Mutating a minibinder against a bacterial cysteine-rich domain

A phenylalanine on one of the target's strands was the landmark of this site, which ran from there across cysteine-rich loops to a helix bearing a tryptophan and a tyrosine. The target was a bacterial cysteine-rich small domain-containing protein, and the binder a helical chain of 70 residues. Every structure and binding outcome here was computed, and none came from an experiment.

Target: MSYTKWFDAHAFKHKKIIDKLVESDYSKEEIVEYFDFDNMVEKELDFCPLYKDNKKCHNMEKLNCYTCACPNFRFNDDGLGTYNEFKILSTCDIDNGEEFAGKGVIHQDCSSCTVPHHKAYALKNFSLNWLEMMKNCKPK

Starting binder: QSLFEELIAENLSPDAVREFVYIYFMRGIPHANIQEILEKMKEAVENSDLDEDEKDEVLEEIEEYLELLQ

Backbone model:
């Protein structure tokens, strides 16, 4: 699955949840709270592959899934550039996390970064439209 | 099996394994969890309709990522 295909599929999953919450008159704060791991793991089992195992992706007392992936993620399935003959496929706009290099390509590895998983971050960057929050991720 | 694992089984190839790993890096999924999912994917490959040469190619890719993630 390419970055583009995943972003489009995830936006659809997110929209389905948002549509029902908006229809039920959820406020902005209630919507973001709904996306806390403790709620999502029980109510939206298909949203994340870790939910079936009741596993958080980071060791956080409160983990929020509203802005999963991350608004700071940058990708191009055809490449953002090259470094020492490696094709760069993704990076972080704020230079957090690590890079993973192998098989002639470089990818952004966010496994050590919690930035998008804080409730306050989701509230600050809030939109009902997940693709709007992620608008800078794809090349223009 | 999860829907995600069934989708991987339909499109089993070395490229699909690589793309799966990259998506999980982007999402910030811990390496241990990626390794666990890759192990489940090996089982799906073994049970698939791929011929033996195709299975060997996909399994080799999975093992390479398991080694890289250590």
């Amino acid at each position: 699955m390419s970055y583009t295909k995943w972003f489009d599929a995830h936006a659809f999953k997110h929209k389905k949840i948002i549509d029902k919450l908006v229809e039920s008159d959820y406020s902005k704060e209630e919507i973001v709270e709904y996306f806390d791991f403790d709620n999502m793991v029980e109510k939206e089992l298909d949203f994340c592959p870790l939910y079936k195992d009741n596993k958080k992706c980071h060791n956080m007392e409160k983990l929020n899934c509203y802005t999963c992936a991350c608004p700071n993620f940058r990708f191009n399935d055809d490449g953002l550039g090259t470094y020492n003959e490696f094709k760069i496929l993704s990076t972080c706009d704020i230079d957090n996390g690590e890079e993973f290099a192998g098989k002639g390509v470089i990818h952004q590895d966010c496994s050590s970064c919690t930035v998008p998983h804080h409730k306050a971050y989701a509230l600050k960057n809030f939109s009902l439209n997940w693709l709007e929050m992620m608008k800078n991720c794809k090349p223009k | 099996q999860s829907l995600f694992e069934e989708l991987i089984a339909e499109n089993l190839s070395p490229d699909a394994v690589r793309e799966f790993v990259y998506i999980y890096f982007m999402r910030g999924i811990p390496h241990a969890n990626i390794q666990e999912i890759l192990e489940k994917m090996k089982e799906a490959v073994e049970n698939s309709d791929l011929d033996e040469d195709e299975k060997d190619e996909v399994l080799e890719e999975i093992e390479e990522y398991l080694e890289l993630l250590q």

Each mutant was built on the best design so far, called the reference, and compared with it. Mutations were always in the binder, and the contact partners named are the target's.

1. Ser2 to Asn came with Gly28 to Asn. Ser2 had grazed the target's Lys52, and Gly28, in the loop after helix 2, had lain lightly against Cys57, His58, Cys110 and Ser111. The prediction was that binding would be compromised. The mutant could not be placed reliably, perhaps because those target loops left little room for a side chain at 28.

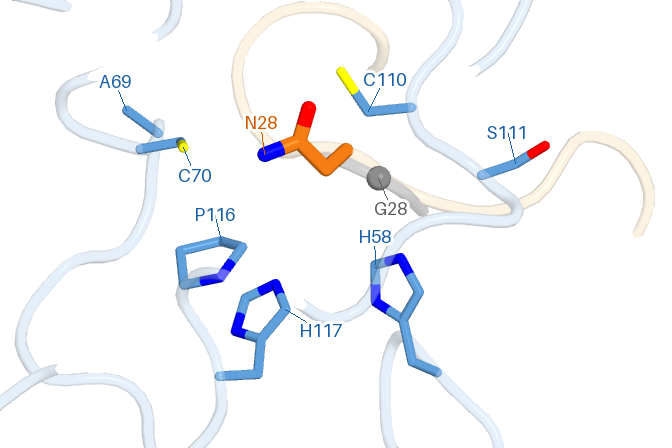
Gly28 to Asn near target His58, Cys110 and Ser111, with the old residue gray, the new orange and the target's residues blue. In every panel, a dashed line is a polar contact in that particular model; some don't hold up in repeat predictions, and the text doesn't count them.

2. Ile23 to Leu and Arg27 to Gln both fell in helix 2, where Ile23 had rested on the target's Tyr3 and Trp6, and Arg27 on Trp6 and Cys48. The model said the interface weakened, and offered no dependable complex. A shorter, polar glutamine may have covered the tryptophan poorly, though the leucine could equally have been responsible.

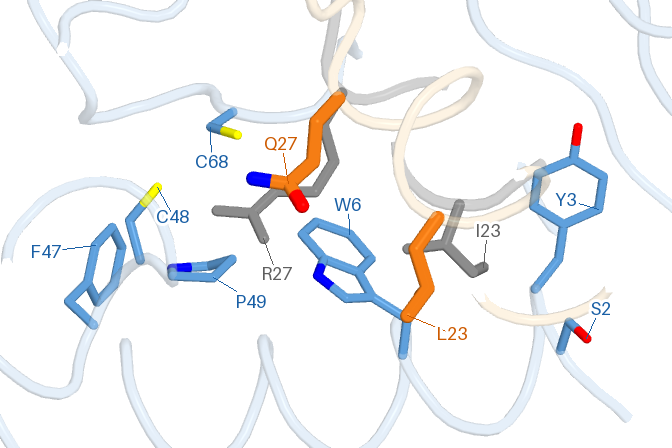
Ile23 to Leu and Arg27 to Gln, with target Tyr3, Trp6 and Cys48.

3. This mutant combined Met26 to Tyr, Ile29 to Leu and Tyr65 to Leu. Met26 had reached among the target's Tyr3, Trp6, Phe7, Ala69 and Phe73; Ile29 had touched Leu50, and Tyr65 had met Phe100 and Lys103. My read of the prediction was a loss in affinity. No trustworthy complex emerged, so I can only suspect that a rigid ring fitted badly where flexible methionine had been.

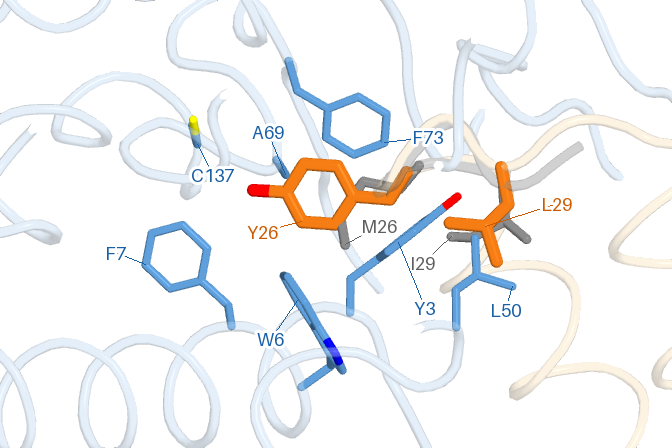
Met26 to Tyr and Ile29 to Leu, with target Trp6, Leu50 and Phe73.

4. Glu19 to Leu, Arg27 to Met and Glu61 to Tyr replaced three charged residues. Glu19 had hydrogen-bonded to the backbone of target Met1, Arg27 had leaned on Trp6 and Cys48, and Glu61 had formed a salt bridge with Lys103. As modelled, the mutant was far inferior to the reference, with no settled position on the target. Giving up the salt bridge may have contributed.

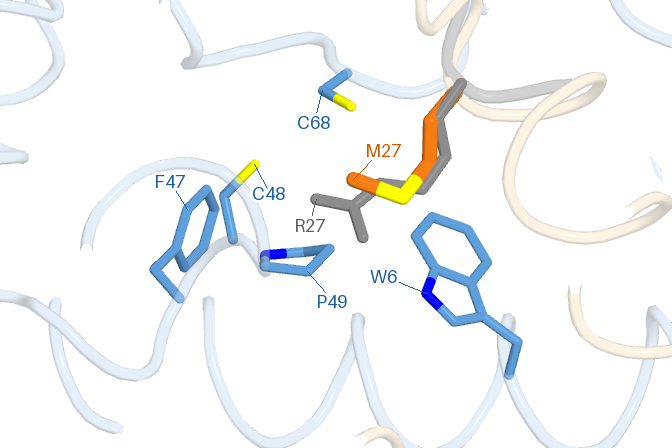
Arg27 to Met, with target Trp6, Cys48 and Pro49.

5. Leu7 to Gln was paired with Phe25 to Leu. Leu7 had made no lasting contact, while Phe25 had lain against the target's Phe100 and Asp109, its backbone hydrogen-bonded to that of Cys110. This binder was expected to bind far more tightly, and it became the reference. Leu25 kept those contacts and Gln7 only brushed Lys5. Elsewhere, binder Val21 reached Phe100, Arg27 reached Cys68 and Ile29 reached Pro49. The smaller leucine may have let helix 2 seat more closely, although the mutations were not separated.

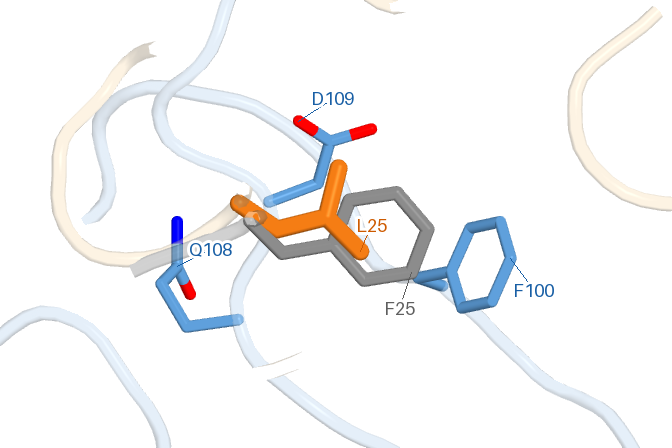
Phe25 to Leu, with target Phe100 and Asp109.

6. Next came Asn33 to Met, Glu36 to Ala and Leu68 to Tyr. Asn33 had touched the target's Leu50, Glu36 had paired with Lys55 while lying near Asp53, and Leu68 had rested on Phe100. Computed affinity trailed that of the reference. Met33 added Lys55, and Tyr68 added hydrogen bonds to Asp109 and the Glu99 backbone. But the Lys55 salt bridge was gone, binder Arg27 traded Phe47 and Cys68 for Pro49, and Ile29 left Pro49. Those losses apparently outweighed the new bonds.

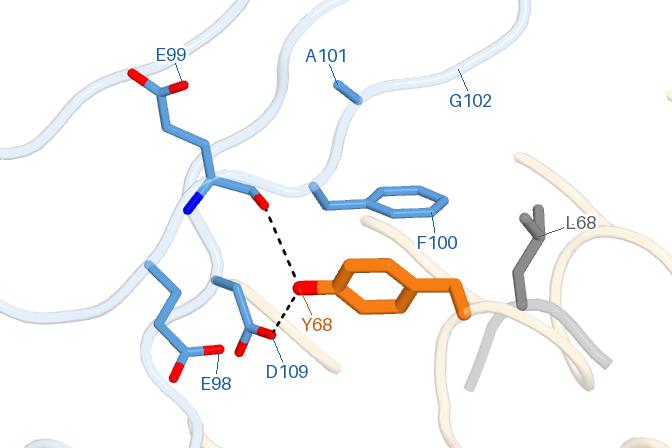
Leu68 to Tyr, with target Glu99, Phe100 and Asp109.

7. Glu19 to Asp, Tyr22 to Glu and Arg27 to Met were tried together. Glu19 had touched the target's Ser2, Tyr22 had lain on Tyr3 and His107, and Arg27 had met Trp6, Cys68 and the Phe47 backbone. Binding would probably be compromised, by the calculation. Asp19 only skimmed Met1, Glu22 hydrogen-bonded to His107, and Met27 swapped Phe47 for Pro49, while binder Val21 and Ile29 lost Phe100 and Pro49 respectively. A carboxylate among aromatic rings may have cost more than its hydrogen bond repaid.

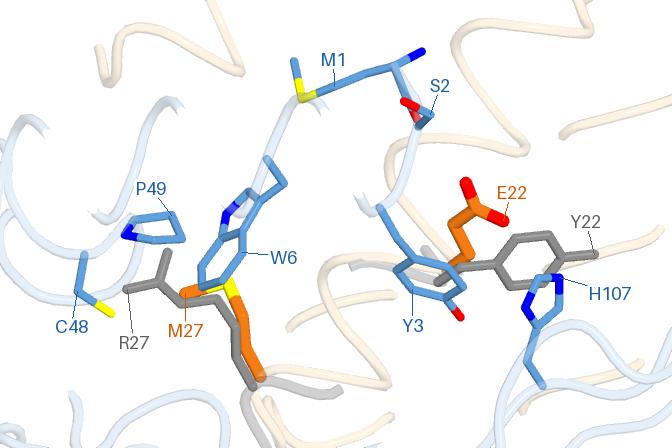
Tyr22 to Glu and Arg27 to Met, with target Tyr3, Trp6 and His107.

8. The mutations were Glu5 to Asn, Gln7 to Ala and Leu25 to Met. Of the old residues, only Leu25 had been well engaged, at the target's Phe100, Asp109 and Cys110. The model reported a weaker interface. Met25 kept the same partners, but binder Val21 came off Phe100 and Ile29 off Pro49. Both contacts had arrived with Leu25 and Gln7, hinting that one of these set how the helix sat.

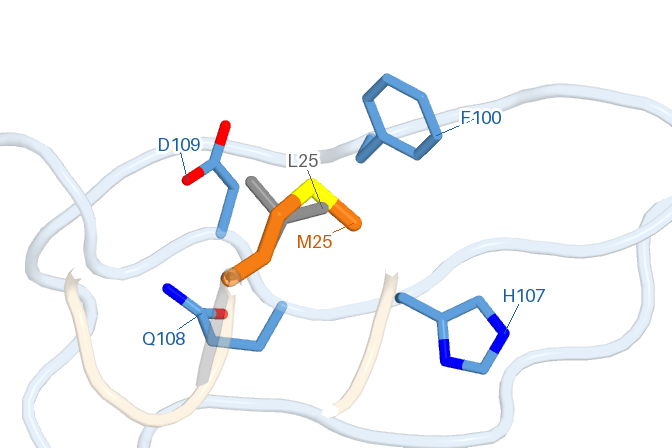
Leu25 to Met, with target Phe100 and Asp109.

9. Glu5 to Lys accompanied Leu25 to Phe, changing a residue with no steady partner and restoring the original ring beside the target's Phe100 and Asp109. I read the prediction as a large loss in affinity, with no reliable complex. Since Gln7 was still present, this pointed to leucine as the source of the earlier gain, though Lys5 clouded the comparison.

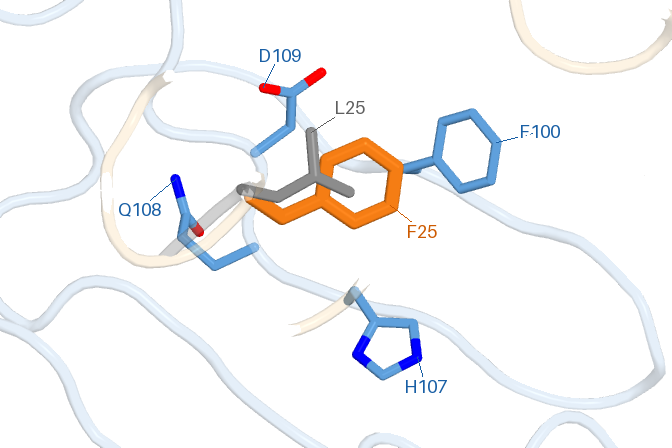
Leu25 to Phe, with target Phe100, His107 and Asp109.

10. Tyr22 to Phe, Met26 to Ala and Arg27 to Met reworked helix 2. Tyr22 had touched the target's Tyr3 and His107, Met26 the aromatic cluster around Trp6 and Phe73, and Arg27 Trp6, Cys68 and Phe47. The mutant was predicted to be about on par with the reference, which was retained. Phe22 added Phe100, Met27 held Trp6 and Cys68, and Ala26 kept only Phe73. Methionine's many contacts at 26 seemed dispensable, unless the other mutations compensated.

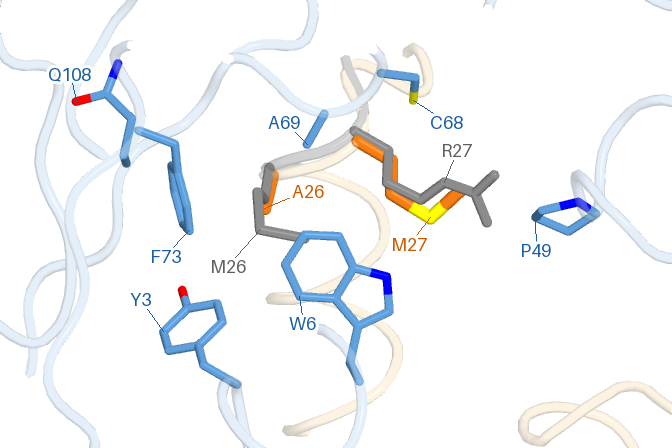
Met26 to Ala and Arg27 to Met, with target Trp6, Cys68 and Phe73.

11. This mutant carried Glu19 to Gln, Tyr22 to Leu, Leu25 to Tyr and Ile37 to Met. The old residues had touched, in turn, the target's Ser2; Tyr3 and His107; Phe100, Asp109 and Cys110; and, faintly, Pro49. It was expected to bind much less tightly, and its placement was uncertain. Another ring at 25 was the natural suspect, though three other mutations came with it.

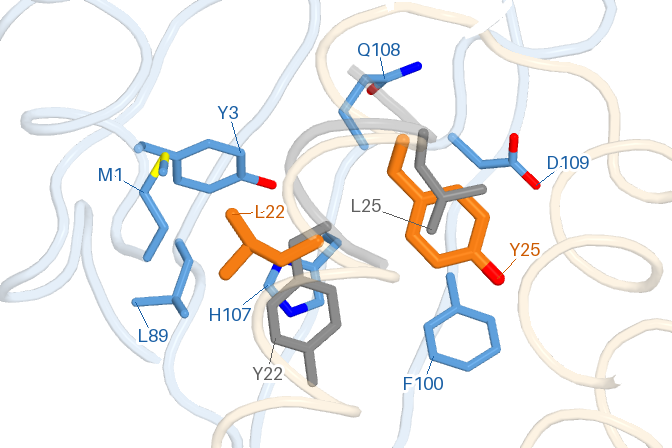
Leu25 to Tyr and Tyr22 to Leu, with target Tyr3, Phe100 and His107.

12. Glu19 to Lys and Arg27 to His joined Gly28 to Asn. Glu19 had been at the target's Ser2, Arg27 at Trp6, Cys68 and Phe47, and Gly28 just within reach of His58 and Cys110. Predicted affinity fell far short of the reference's. As in the first mutant with Asn28, no credible complex formed, which was consistent with crowding there.

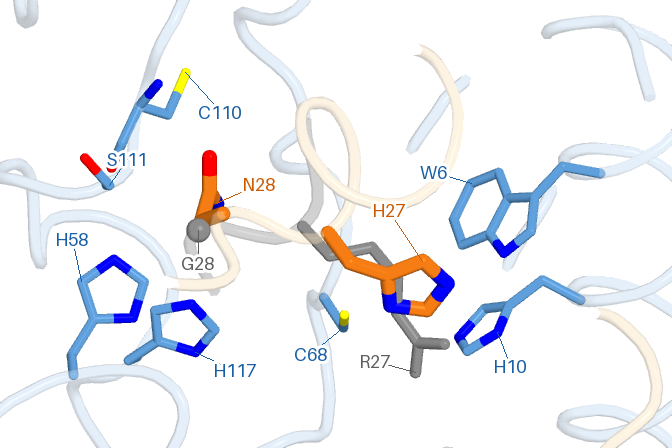
Arg27 to His and Gly28 to Asn, with target Trp6, His58 and Cys110.

13. Glu19 to Asp, Gly28 to Ala, Asn33 to His and Glu36 to Asn altered residues that had faced the target's Ser2, His58 and Cys110, Leu50, and Lys55, respectively. Binding would probably be badly compromised, the model indicated. Asp19 hydrogen-bonded to Ser2, Ala28 pressed on Cys110 and His33 stayed on Leu50, but Asn36 gave up the salt bridge and binder Ile29 left Pro49. Even a methyl at 28 may have displaced the loop, with the missing charge at 36 a competing explanation.

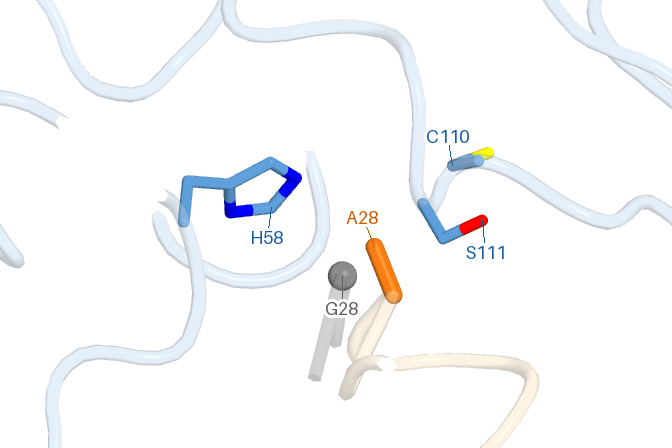
Gly28 to Ala, with target His58, Cys110 and Ser111.

14. Val21 to Glu came with His31 to Thr. Val21 had sat against the target's Phe100, and His31 had hydrogen-bonded to Asp109. The model said the interface was greatly weakened, and it could not position the binder with confidence. A charge against the phenyl ring would be unfavorable, and threonine was probably too short to reach the aspartate; either could have sufficed.

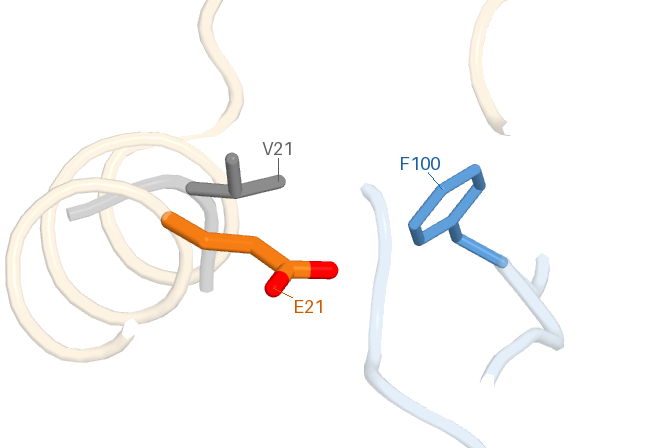
Val21 to Glu, with target Phe100.

15. Glu19 to Leu and Leu68 to Lys changed contacts with the target's Ser2 and Phe100. My read of the prediction was no real difference, and the reference stood. Leu19 touched Met1 and Ser2, while Lys68 stayed on Phe100 and hydrogen-bonded to the Ala101 backbone. Lysine's long hydrocarbon stem presumably stood in for leucine, and position 19 evidently did not need its charge.

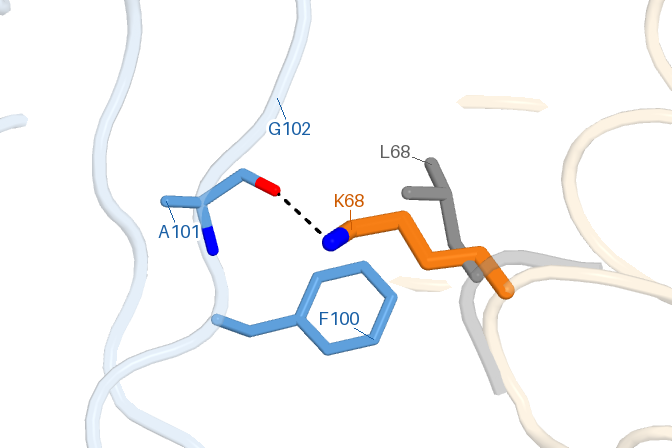
Leu68 to Lys, with target Phe100 and Ala101.

16. Gln1 to Tyr, Ile23 to Leu and Glu61 to Val followed. Gln1 had been free, Ile23 had rested on the target's Tyr3 and Trp6, and Glu61 had paired with Lys103. The computed result was inferior to the reference. Tyr1 grazed Asp46 and Leu23 kept its partners. Lys103 lost its salt bridges to binder Glu61 and Glu64, gaining one to Asp15 but also the like-charged Arg18 as a neighbor. That rearrangement was a plausible cause.

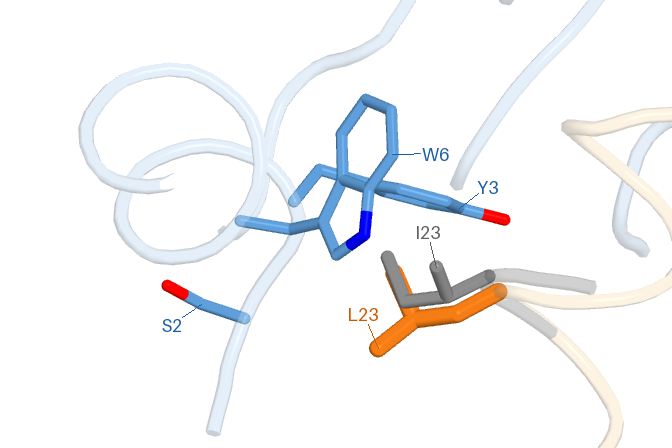
Ile23 to Leu, with target Tyr3 and Trp6.

17. Ser2 to Asn, Tyr24 to Phe, Met26 to Ala and Arg27 to Met were combined. Ser2 had brushed the target's Lys13, Tyr24 had lain on Pro49, Met26 had filled the aromatic cluster, and Arg27 had met Trp6, Cys68 and Phe47. This binder was expected to bind more tightly and became the reference. Asn2 skimmed Leu45, Asp46 and Lys52, Phe24 kept Pro49, Ala26 touched Phe73, and Met27 touched Trp6. Binder Leu3, Phe4 and Glu5 newly engaged Asp46, Cys48 and Lys52. Since Ala26 and Met27 had appeared in a neutral mutant, the gain may have come from positions 2 or 24 drawing the N-terminal end in.

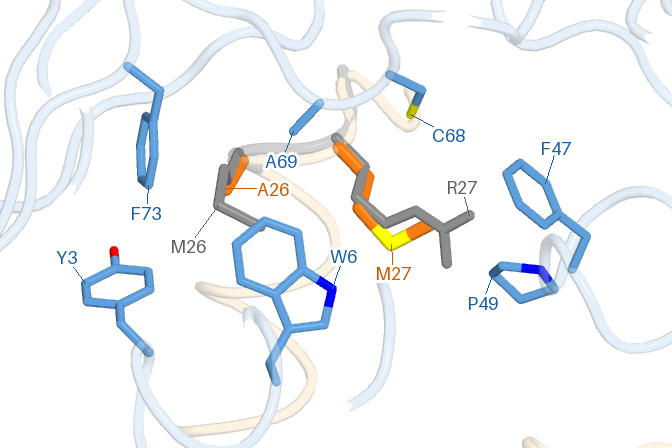
Met26 to Ala and Arg27 to Met, with target Trp6 and Phe73.

18. Phe24 to Val and Pro30 to Val replaced residues lying on the target's Pro49 and Cys57. Modelled affinity trailed the reference's by a wide margin. Val30 met His58 and formed a backbone hydrogen bond with Cys57, but Val24 made no lasting contact. Binder Ile29 left Pro49, and Leu3 and Phe4 lost Asp46 and Cys48, though Leu3 and Met27 shifted onto Pro49. Valine was probably too short to replace the ring, and losing proline may have loosened the loop.

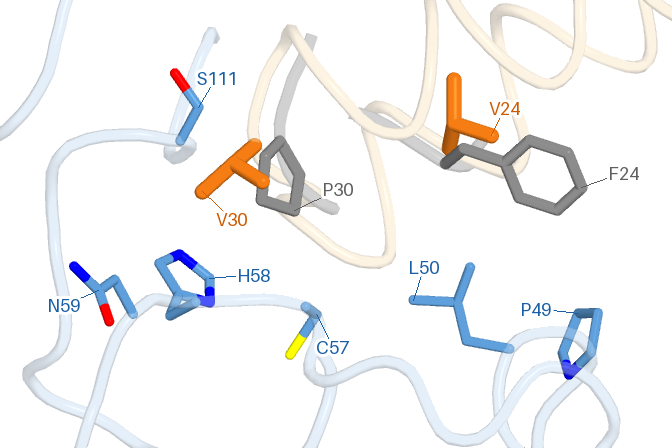
Phe24 to Val and Pro30 to Val, with target Pro49, Cys57 and His58.

19. Glu19 to Asp, Tyr22 to Ala and Lys40 to Arg came together. Glu19 had hydrogen-bonded to the target's Met1 backbone, Tyr22 had lain on Tyr3 and His107, and Lys40 had paired with Asp53. Binding would probably be improved, by the model's account, and this became the reference. Asp19 only brushed Ser2, Ala22 retained both partners, and Arg40 kept the salt bridge despite nearby Lys52. Binder Phe4 gained Asp46, and Met27 gained Cys48 and Pro49. Less bulk at 22 may have allowed a closer approach, but no mutation was tested alone.

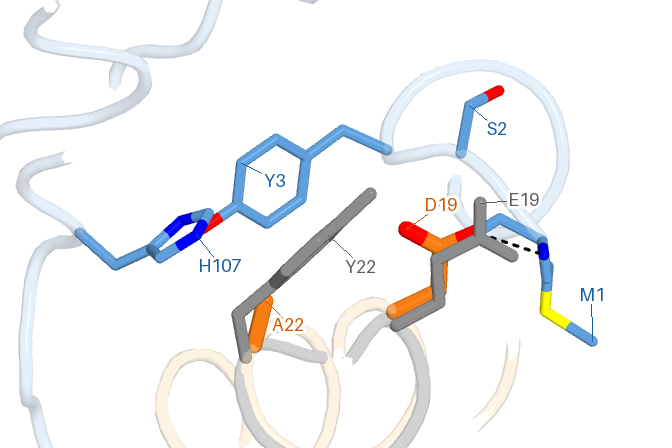
Tyr22 to Ala and Glu19 to Asp, with target Ser2, Tyr3 and His107.

That last mutant was the best overall, predicted to bind far better than the start through a confidently modelled interface. It carried forward the mutations of mutants 5, 17 and 19.

Final binder: QNLFEEQIAENLSPDAVRDFVAIFLAMGIPHANIQEILERMKEAVENSDLDEDEKDEVLEEIEEYLELLQ

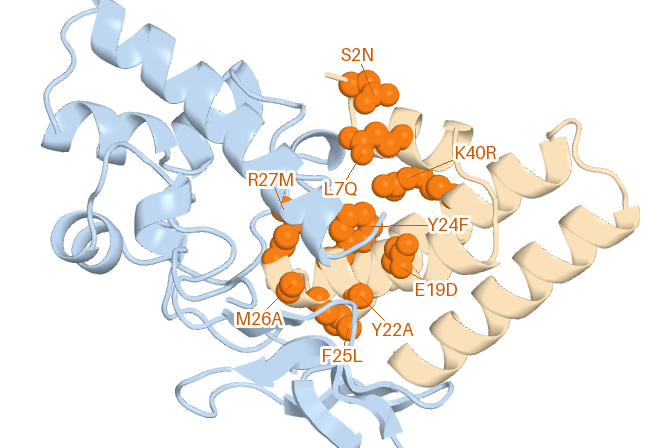
The final complex, target pale blue and binder pale orange, with side chains that differ from the start as orange spheres.

The predictions favored a binder whose second helix met this target with modestly sized, nonpolar side chains, though every inference rested on combined mutations. Leu25 was the best supported choice, lying on the target's Phe100, which binder Val21, Tyr65, Leu68 and Leu69 also surrounded. Alanine sufficed at 22 and 26, while Ile23 and Met27 covered the target's Trp6. Its Pro49 was best served by a ring at 24, helped by binder Phe4 and Ile29, with Gly28 and Pro30 left intact in the loop.

Around that core, the favored designs kept binder His31 on the target's Asp109, Glu36 on Lys55, a basic residue at 40 on Asp53, and Glu61 and Glu64 on Lys103. Positions 19 and 68 looked more forgiving. The predictions argued against rings at 25, a tyrosine at 26, side chains at 28, acids at 21 or 22, a short residue at 24, and removing the acids that faced the target's lysines.